Interviewer: What is the target?

Designer: A putative Fis-like DNA-binding protein from Moraxella, possibly just one domain of it. The site is a largely helical surface, with hydrophobic side chains bordered by glutamates and a polar loop.

Interviewer: The target sequence is: MMTPTPPIQETTPLHDEVKKAVESYLMHLNGENTTSMYEIFLHEFEKPLLVAVMKHTRNNQSKAAQMLGLNRGTLRTKLKTHGLL

The starting minibinder, 79 residues long, is: SAAQAARREQVLDMARLARTLARAFDHDIREAEREGRSEASVQRLRNGRRGFLAEMRRKIRAAGQGDPFADRVVATLPQ

This is the structural model for those sequences.
Amino acid sequence: MMTPTPPIQETTPLHDEVKKAVESYLMHLNGENTTSMYEIFLHEFEKPLLVAVMKHTRNNQSKAAQMLGLNRGTLRTKLKTHGLL
Amino acid sequence: SAAQAARREQVLDMARLARTLARAFDHDIREAEREGRSEASVQRLRNGRRGFLAEMRRKIRAAGQGDPFADRVVATLPQ
């Protein structure tokens, strides 16, 4: 018997943990520069998205690019970066 | 139990964040070296990385509430 899954609340433990981890990282920079936090986080979290969409499309890059809203060249570069090509 | 599963999920999320931000430190260090920043500046970044990971290990163990799973997860974090 399947039970309904309640909707995900906006303030989840994951949301709180991301905020706290980033705050700790910033505190430990000790005044030094950081220039690529967005790229580092994007790279980490986009990999499971790409894996799931490529699996869904059975590795059809053109269909995956369309689903992701990316140019095919952009998707191909991201797939190479993540070792998925 | 549901409570244990939720704690273990939180522990895993924290470990992923620790690894992600350790890579952010690694990138910052490589960038500082490439730009010719001082050895003191690079060392401050290395010290920051070490302090950050030590804090994350402590937080993960605390979130685990004595569950040996948390100890195993901490053991997988970069030095």
């Amino acid at each position: 018997m399947m039970t309904p899954t309640p909707p995900i609340q906006e303030t989840t433990p994951l949301h709180d943990e991301v905020k706290k981890a980033v705050e700790s990282y910033l505190m430990h920079l000790n005044g030094e520069n950081t220039t690529s936090m967005y790229e580092i986080f994007l790279h980490e979290f986009e990999k499971p998205l790409l894996v799931a969409v490529m699996k869904h499309t059975r590795n059809n890059q053109s269909k995956a690019a369309q689903m992701l809203g990316l140019n095919r060249g952009t998707l191909r570069t991201k797939l190479k970066t993540h070792g998925l090509l | 139990s549901a409570a244990q599963a939720a704690r273990r999920e939180q522990v895993l999320d924290m470990a992923r964040l620790a690894r992600t931000l350790a890579r952010a430190f690694d990138h910052d260090i490589r960038e500082a070296e490439r730009e010719g920043r001082s050895e003191a500046s690079v060392q401050r970044l290395r010290n920051g990385r070490r302090g950050f990971l030590a804090e994350m290990r402590r937080k993960i163990r605390a979130a685990g509430q004595g569950d040996p799973f948390a100890d195993r997860v901490v053991a997988t974090l970069p030095q």

How do they meet?

Designer: Every structure and every effect on binding we discuss is computed, not measured. The binder's first helix lays L17 and L21 across target residues that include A21 and F41. Its second helix sets F52 against target Y25 and H28, while binder R37 and R44 form salt bridges with E32 in the target's loop. Each mutant is compared with the best design so far, the template.

Interviewer: Could R16F weaken the interaction with the target?

Designer: Unlikely; it should strengthen it. On the first helix, binder R16 only grazes target E44 and F45, whereas phenylalanine rests against both. An aromatic ring probably suits the neighbouring F45 ring better than a flexible, charged chain does. The swap enters the template.

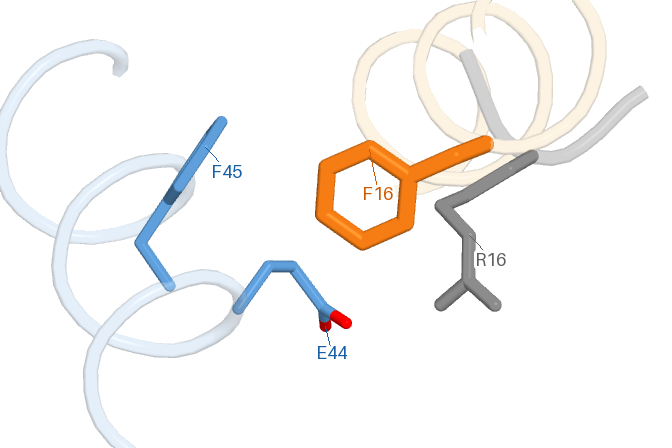
R16F beside target E44 and F45, with the old side chain gray, the new one orange and target residues blue. In every panel, a dashed line is a polar contact in that particular model; some don't hold up in repeat predictions, and the text doesn't count them.

Interviewer: Do L17F and L45K together cost us anything in binding?

Designer: Yes, some predicted binding is lost. Binder position 17 gives up target A21 and reaches L14 and F45. On the second helix, binder K45 stays against target E32 and adds hydrogen bonds to N33, but binder R37 loses its salt bridge to E32. Either swap could be responsible, and neither is kept.

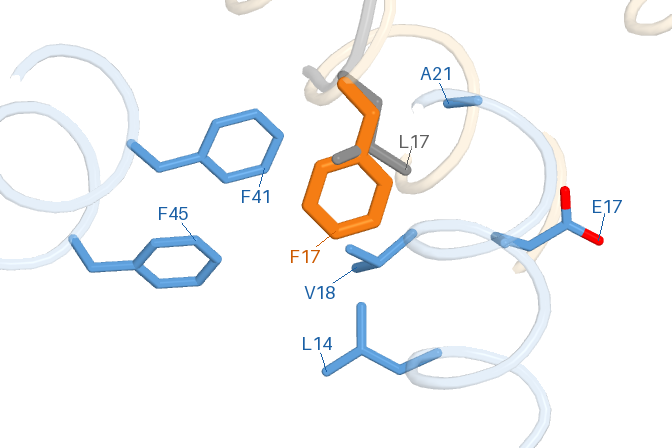
L17F among target L14, E17, V18, A21, F41 and F45.

Interviewer: Is binding worse or better with E9T and L21K?

Designer: Far worse in the prediction, with no reliable placement of the binder. Binder E9 has no steady contact, while L21 sits against target A21, Y25 and F41. Burying a charge there is a plausible cause, though the swaps aren't separated. The template stands.

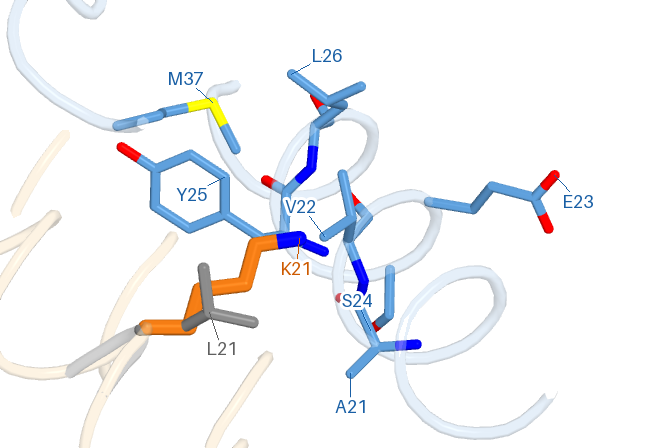
L21K laid onto the earlier design's pose, near target A21, V22, Y25 and M37.

Interviewer: Does F16H weaken or strengthen binding?

Designer: It is predicted to weaken it. Histidine still lies against target F45, but hydrogen-bonds to E44 where phenylalanine packs against it. The bond apparently doesn't make up for a smaller, more polar ring, so the binder keeps F16.

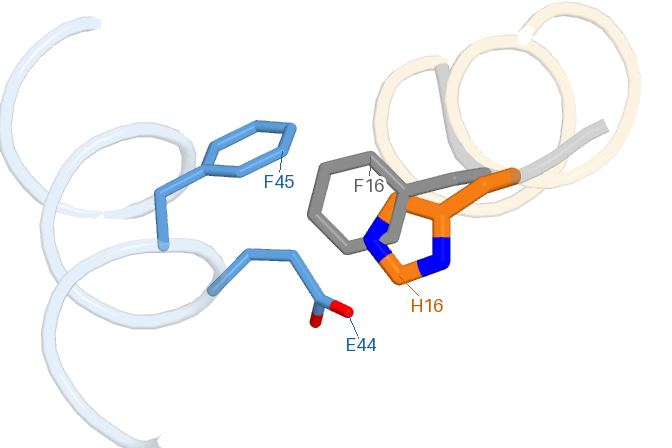
F16H beside target E44 and F45.

Interviewer: Could F16K weaken the interaction?

Designer: Yes, the prediction is that it does. Lysine gains a salt bridge with target E44 but lets go of F45. Together with arginine and histidine, this suggests that nonpolar packing is worth more here than pairing with the glutamate. Phenylalanine stays.

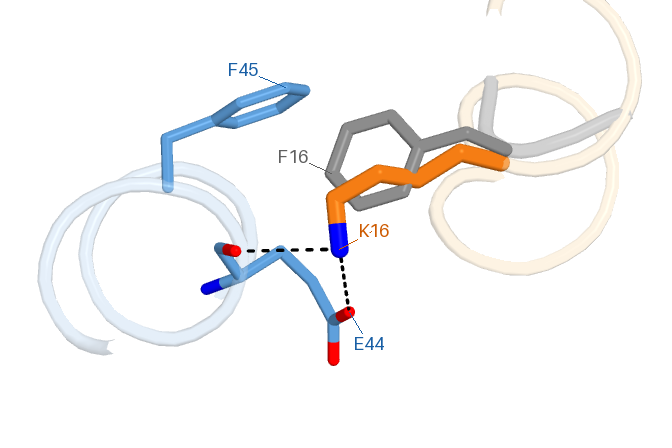
F16K beside target E44 and F45.

Interviewer: Does E9D cost us anything?

Designer: No cost; predicted binding holds. Neither acid at this first-helix position makes lasting contact with the target, so shortening the side chain has little to disturb. The template is unchanged.

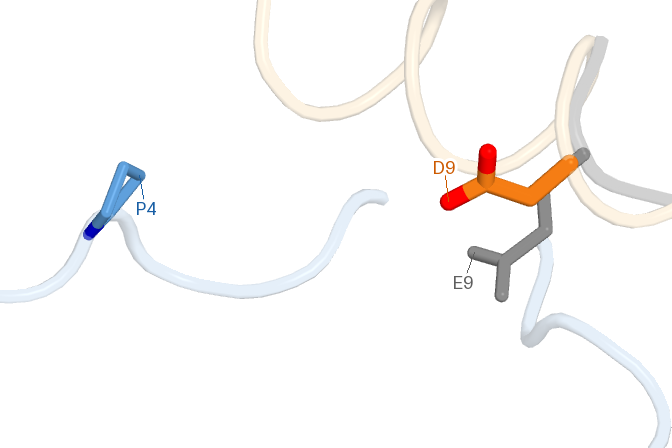
E9D shown with target P4.

Interviewer: Is binding worse or better with A24Q?

Designer: Better, as modelled. On the first helix, binder A24 touches only target Y25. Glutamine keeps that contact, reaches target M37, and hydrogen-bonds to T34 and the backbone of T35. Its amide can both donate and accept hydrogen bonds, which seems to suit the loop's edge. Nearby, binder H27 trades a hydrogen bond to target S36 for bonds to T35 and contact with I40. Q24 joins the template.

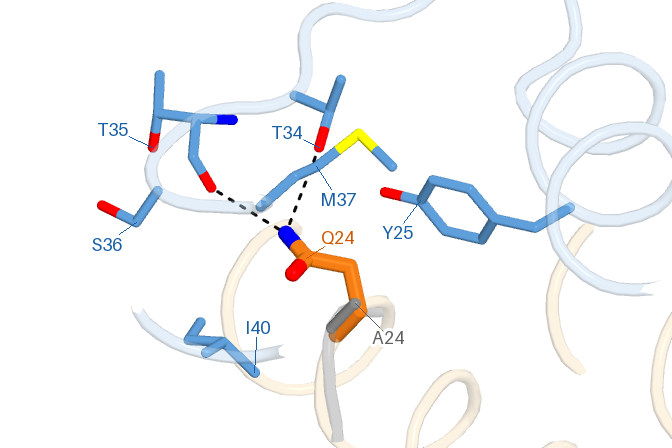
A24Q among target Y25, T34, T35 and M37.

Interviewer: Does E31L weaken or strengthen binding?

Designer: Neither; it's computed to be steady. Late in the first helix, binder E31 just brushes target T35, and leucine settles against it. That added contact brings no clear benefit, so the swap isn't kept.

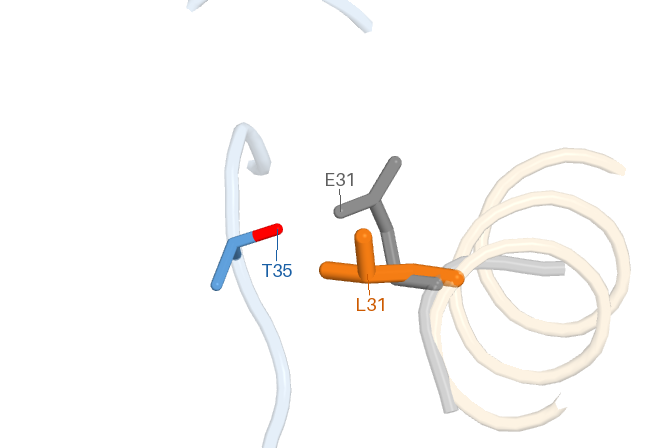
E31L beside target T35.

Interviewer: Could Q24M with R44L weaken the interaction?

Designer: Yes, the pair is expected to weaken it. Methionine adds packing on target I40 and F41 but loses the hydrogen bonds to T34 and T35, and binder H27 loses its T35 bonds too. On the second helix, binder L44 still touches target E32, without the salt bridge. The lost polar contacts probably outweigh the added packing, though I can't divide the effect between the swaps. Both are dropped.

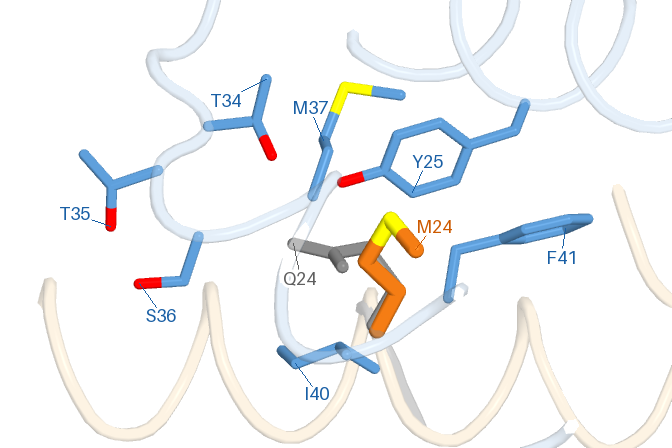
Q24M among target Y25, T34, T35, M37, I40 and F41.

Interviewer: Do T20I and R46I cost us anything?

Designer: No, modelled binding stays about level. Isoleucine at binder position 20, on the first helix, meets target F41 and E44 just as threonine does. Position 46, on the second helix, has no stable contact before or after. The template stays as it is.

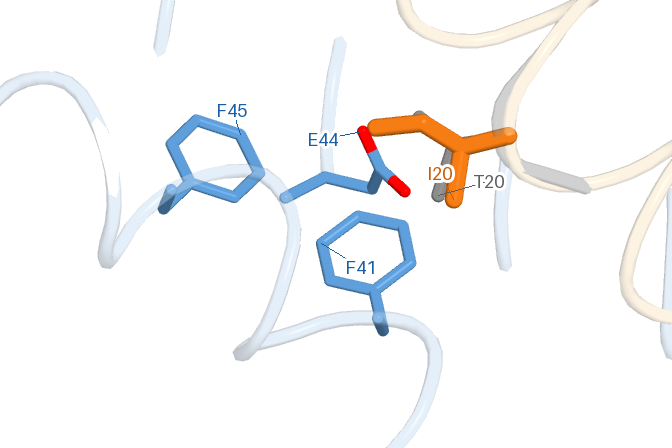
T20I beside target F41, E44 and F45.

Interviewer: Is binding worse or better with Q24H and E55T?

Designer: Worse, by prediction. Histidine keeps the bond to the target's T35 backbone and adds contact with I40, but misses T34. On the second helix, binder T55 hydrogen-bonds to target H28 in place of S24. Binder H27 also stops packing against target S36. Either swap may account for the decline, and neither carries forward.

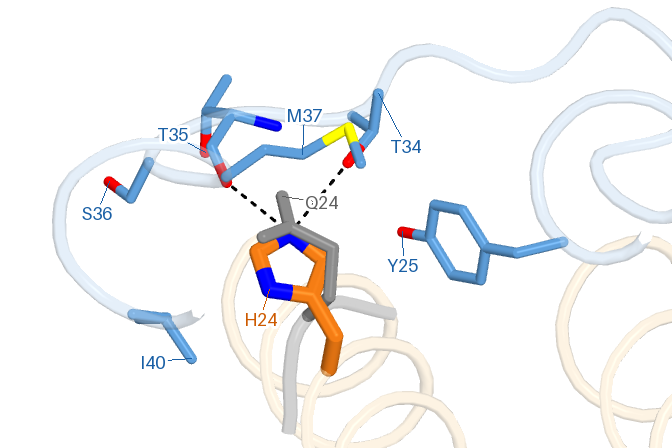
Q24H among target Y25, T34, T35, M37 and I40.

Interviewer: Does T20I alone weaken or strengthen binding?

Designer: Neither; predicted binding is steady. The target partners are again F41 and E44. Threonine and isoleucine both branch close to the backbone, so shape may matter more here than the hydroxyl. The template retains T20.

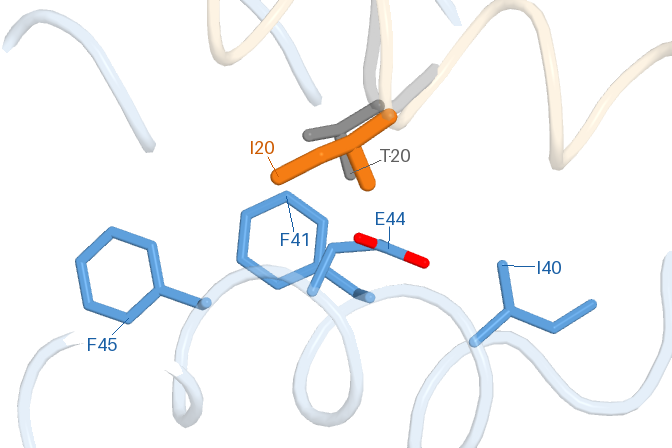
T20I beside target I40, F41, E44 and F45.

Interviewer: Could Q24Y weaken the interaction?

Designer: Yes, and the predicted loss is large. No dependable bound arrangement emerges, so there are no new contacts to read. A bulky, rigid ring may not fit where glutamine lies among target Y25, T34, T35 and M37. Glutamine stays.

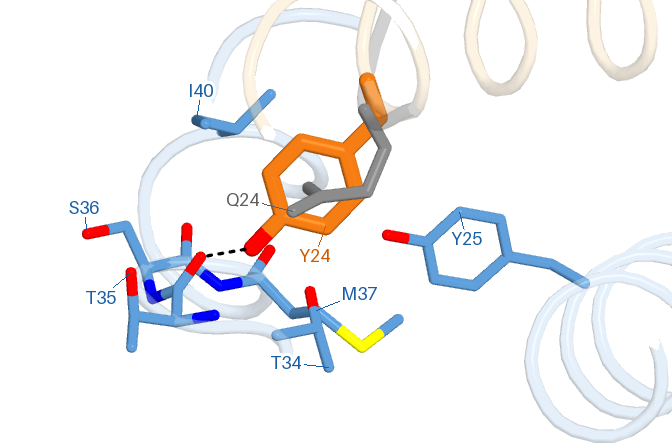
Q24Y shown with target Y25, T34, T35 and M37.

Interviewer: Does F25V cost us anything?

Designer: Yes, computed binding falls. Binder F25, on the first helix, touches target Y25 and H28, while the shorter valine reaches only Y25. Binder D28 gains a bond to the target's T35 backbone, so the contacts change in both directions and don't settle the cause. The swap is set aside.

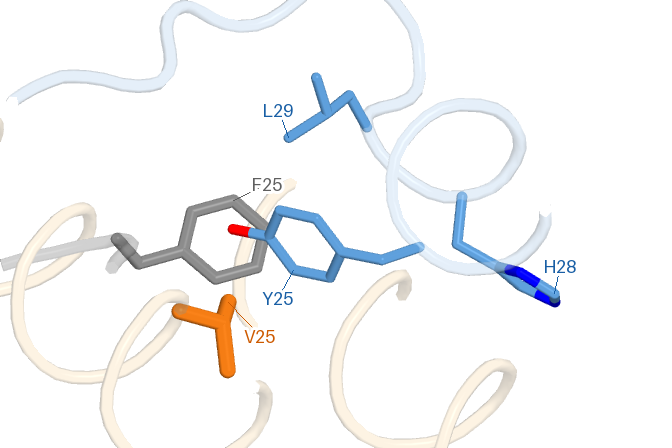
F25V beside target Y25, H28 and L29.

Interviewer: Is binding worse or better with S41Y?

Designer: Worse, as modelled. On the second helix, binder S41 hydrogen-bonds to target E32. Tyrosine leans on E32 and bonds to the N33 backbone instead, with small contact shifts at binder F25 and E55. A short side chain may place its hydroxyl better for that glutamate. Serine stays.

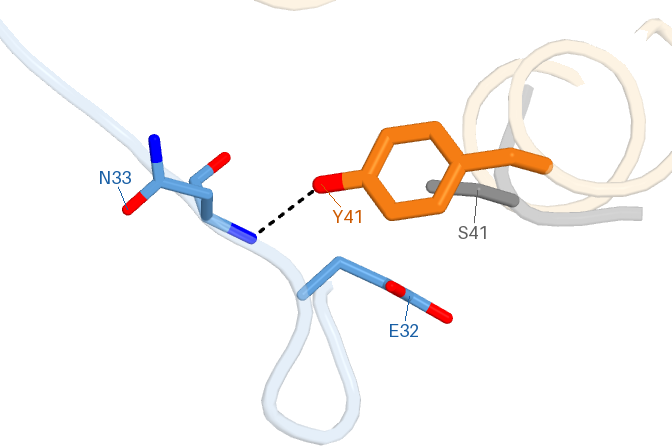
S41Y beside target E32 and N33.

Interviewer: Does F25L weaken or strengthen binding?

Designer: It is expected to weaken it. Like valine, leucine keeps target Y25 and loses H28. Being hydrophobic is apparently not enough to replace the ring, and the template doesn't change.

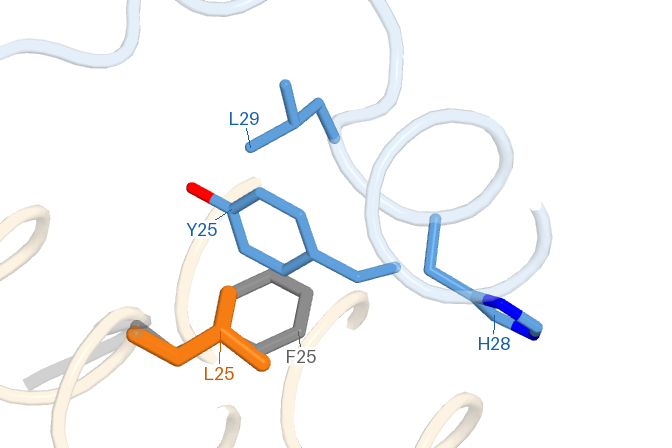
F25L beside target Y25, H28 and L29.

Interviewer: Could F25A with E33L weaken the interaction?

Designer: Unlikely; the pair is predicted to strengthen it. Alanine touches only target Y25, and binder position 33, on the first helix, has no steady contact either way. Elsewhere, binder H27 bonds to target S36, binder D28 bonds to the target's T35 backbone, and binder R44 packs against target N30, while binder L17 loses target F41.

Valine and leucine also give up target H28 and fare worse, so that contact can't explain the pattern. Alanine might let the helix settle, or L33 might help indirectly, but neither can take the credit alone. Both enter the template.

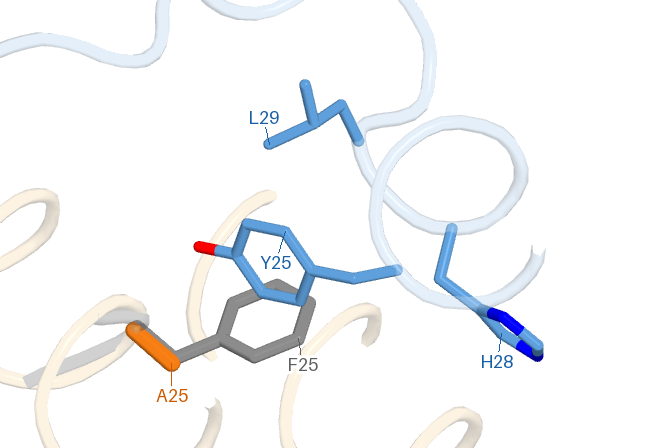
F25A beside target Y25, H28 and L29.

Interviewer: Do F16R and T20I cost us anything?

Designer: Yes, predicted binding drops. Arginine only skims target E44 and P48, giving up phenylalanine's packing on E44 and F45, although binder I20 now reaches F45. Since T20I alone is neutral on an earlier template, losing the ring is the likelier cause. Neither swap is kept.

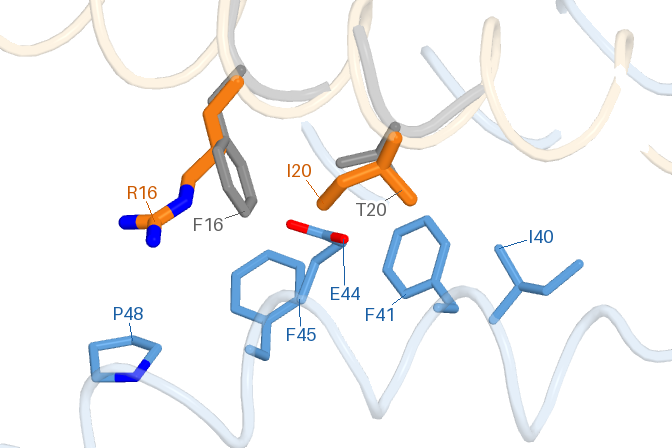
T20I and F16R beside target I40, F41, E44, F45 and P48.

Interviewer: Is binding worse or better with L17Y and F52Y?

Designer: Far worse, by prediction. Binder Y17 keeps target E17, V18, A21 and F45 and adds L14, while binder Y52 keeps target S24, Y25 and H28. Those contacts don't explain so large a drop. Crowding or a buried hydroxyl with no partner is possible at either position. The template stands.

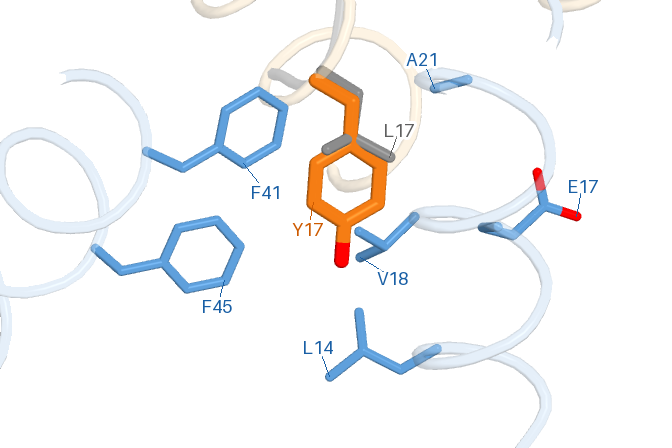
L17Y among target L14, E17, V18, A21, F41 and F45.

Interviewer: Which design is best overall?

Designer: The one carrying R16F, A24Q, F25A and E33L. It is predicted to bind far better than the start, with a confidently modelled interface. Its sequence is: SAAQAARREQVLDMAFLARTLARQADHDIREALREGRSEASVQRLRNGRRGFLAEMRRKIRAAGQGDPFADRVVATLPQ

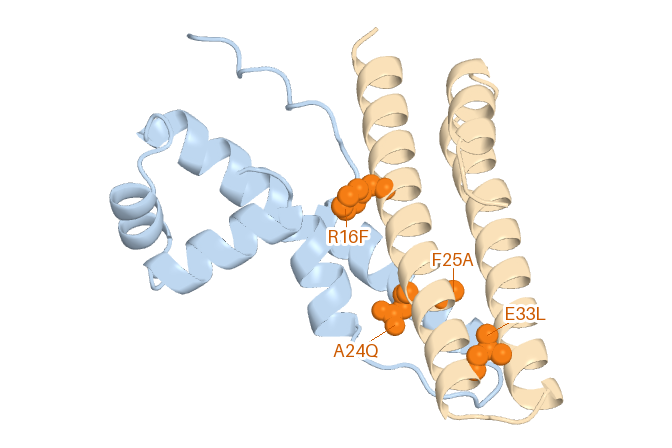
The final complex, with the target pale blue, the binder pale orange and side chains that differ from the start as orange spheres.

Interviewer: What does this target want from a binder?

Designer: The predictions favor nonpolar packing against its helices. That means binder F16 on target E44 and F45, binder L17 and L21 over the patch around target V18, A21 and F41, and binder F52 against target Y25 and H28.

Along the target's loop they favor polar partners. Binder Q24, H27 and D28 hydrogen-bond to the stretch from target T34 to S36, and binder R37, S41 and R44 surround target E32. At the edges, binder Q10, R23 and E55 pair with target E17, E44 and S24, respectively.

Binder position 20 accepts threonine or isoleucine, and E9D, E31L and R46I appear to matter little. At binder position 25, phenylalanine beats valine and leucine, while alanine does better still in the company of L33.

The predictions argue against histidine or a positive charge at binder position 16, and against tyrosine at 24 or 41. With less certainty, because the swaps come in pairs, they also disfavor lysine at 21 or 45, aromatic rings at 17, tyrosine at 52, and giving up the polar contacts of binder Q24 and R44.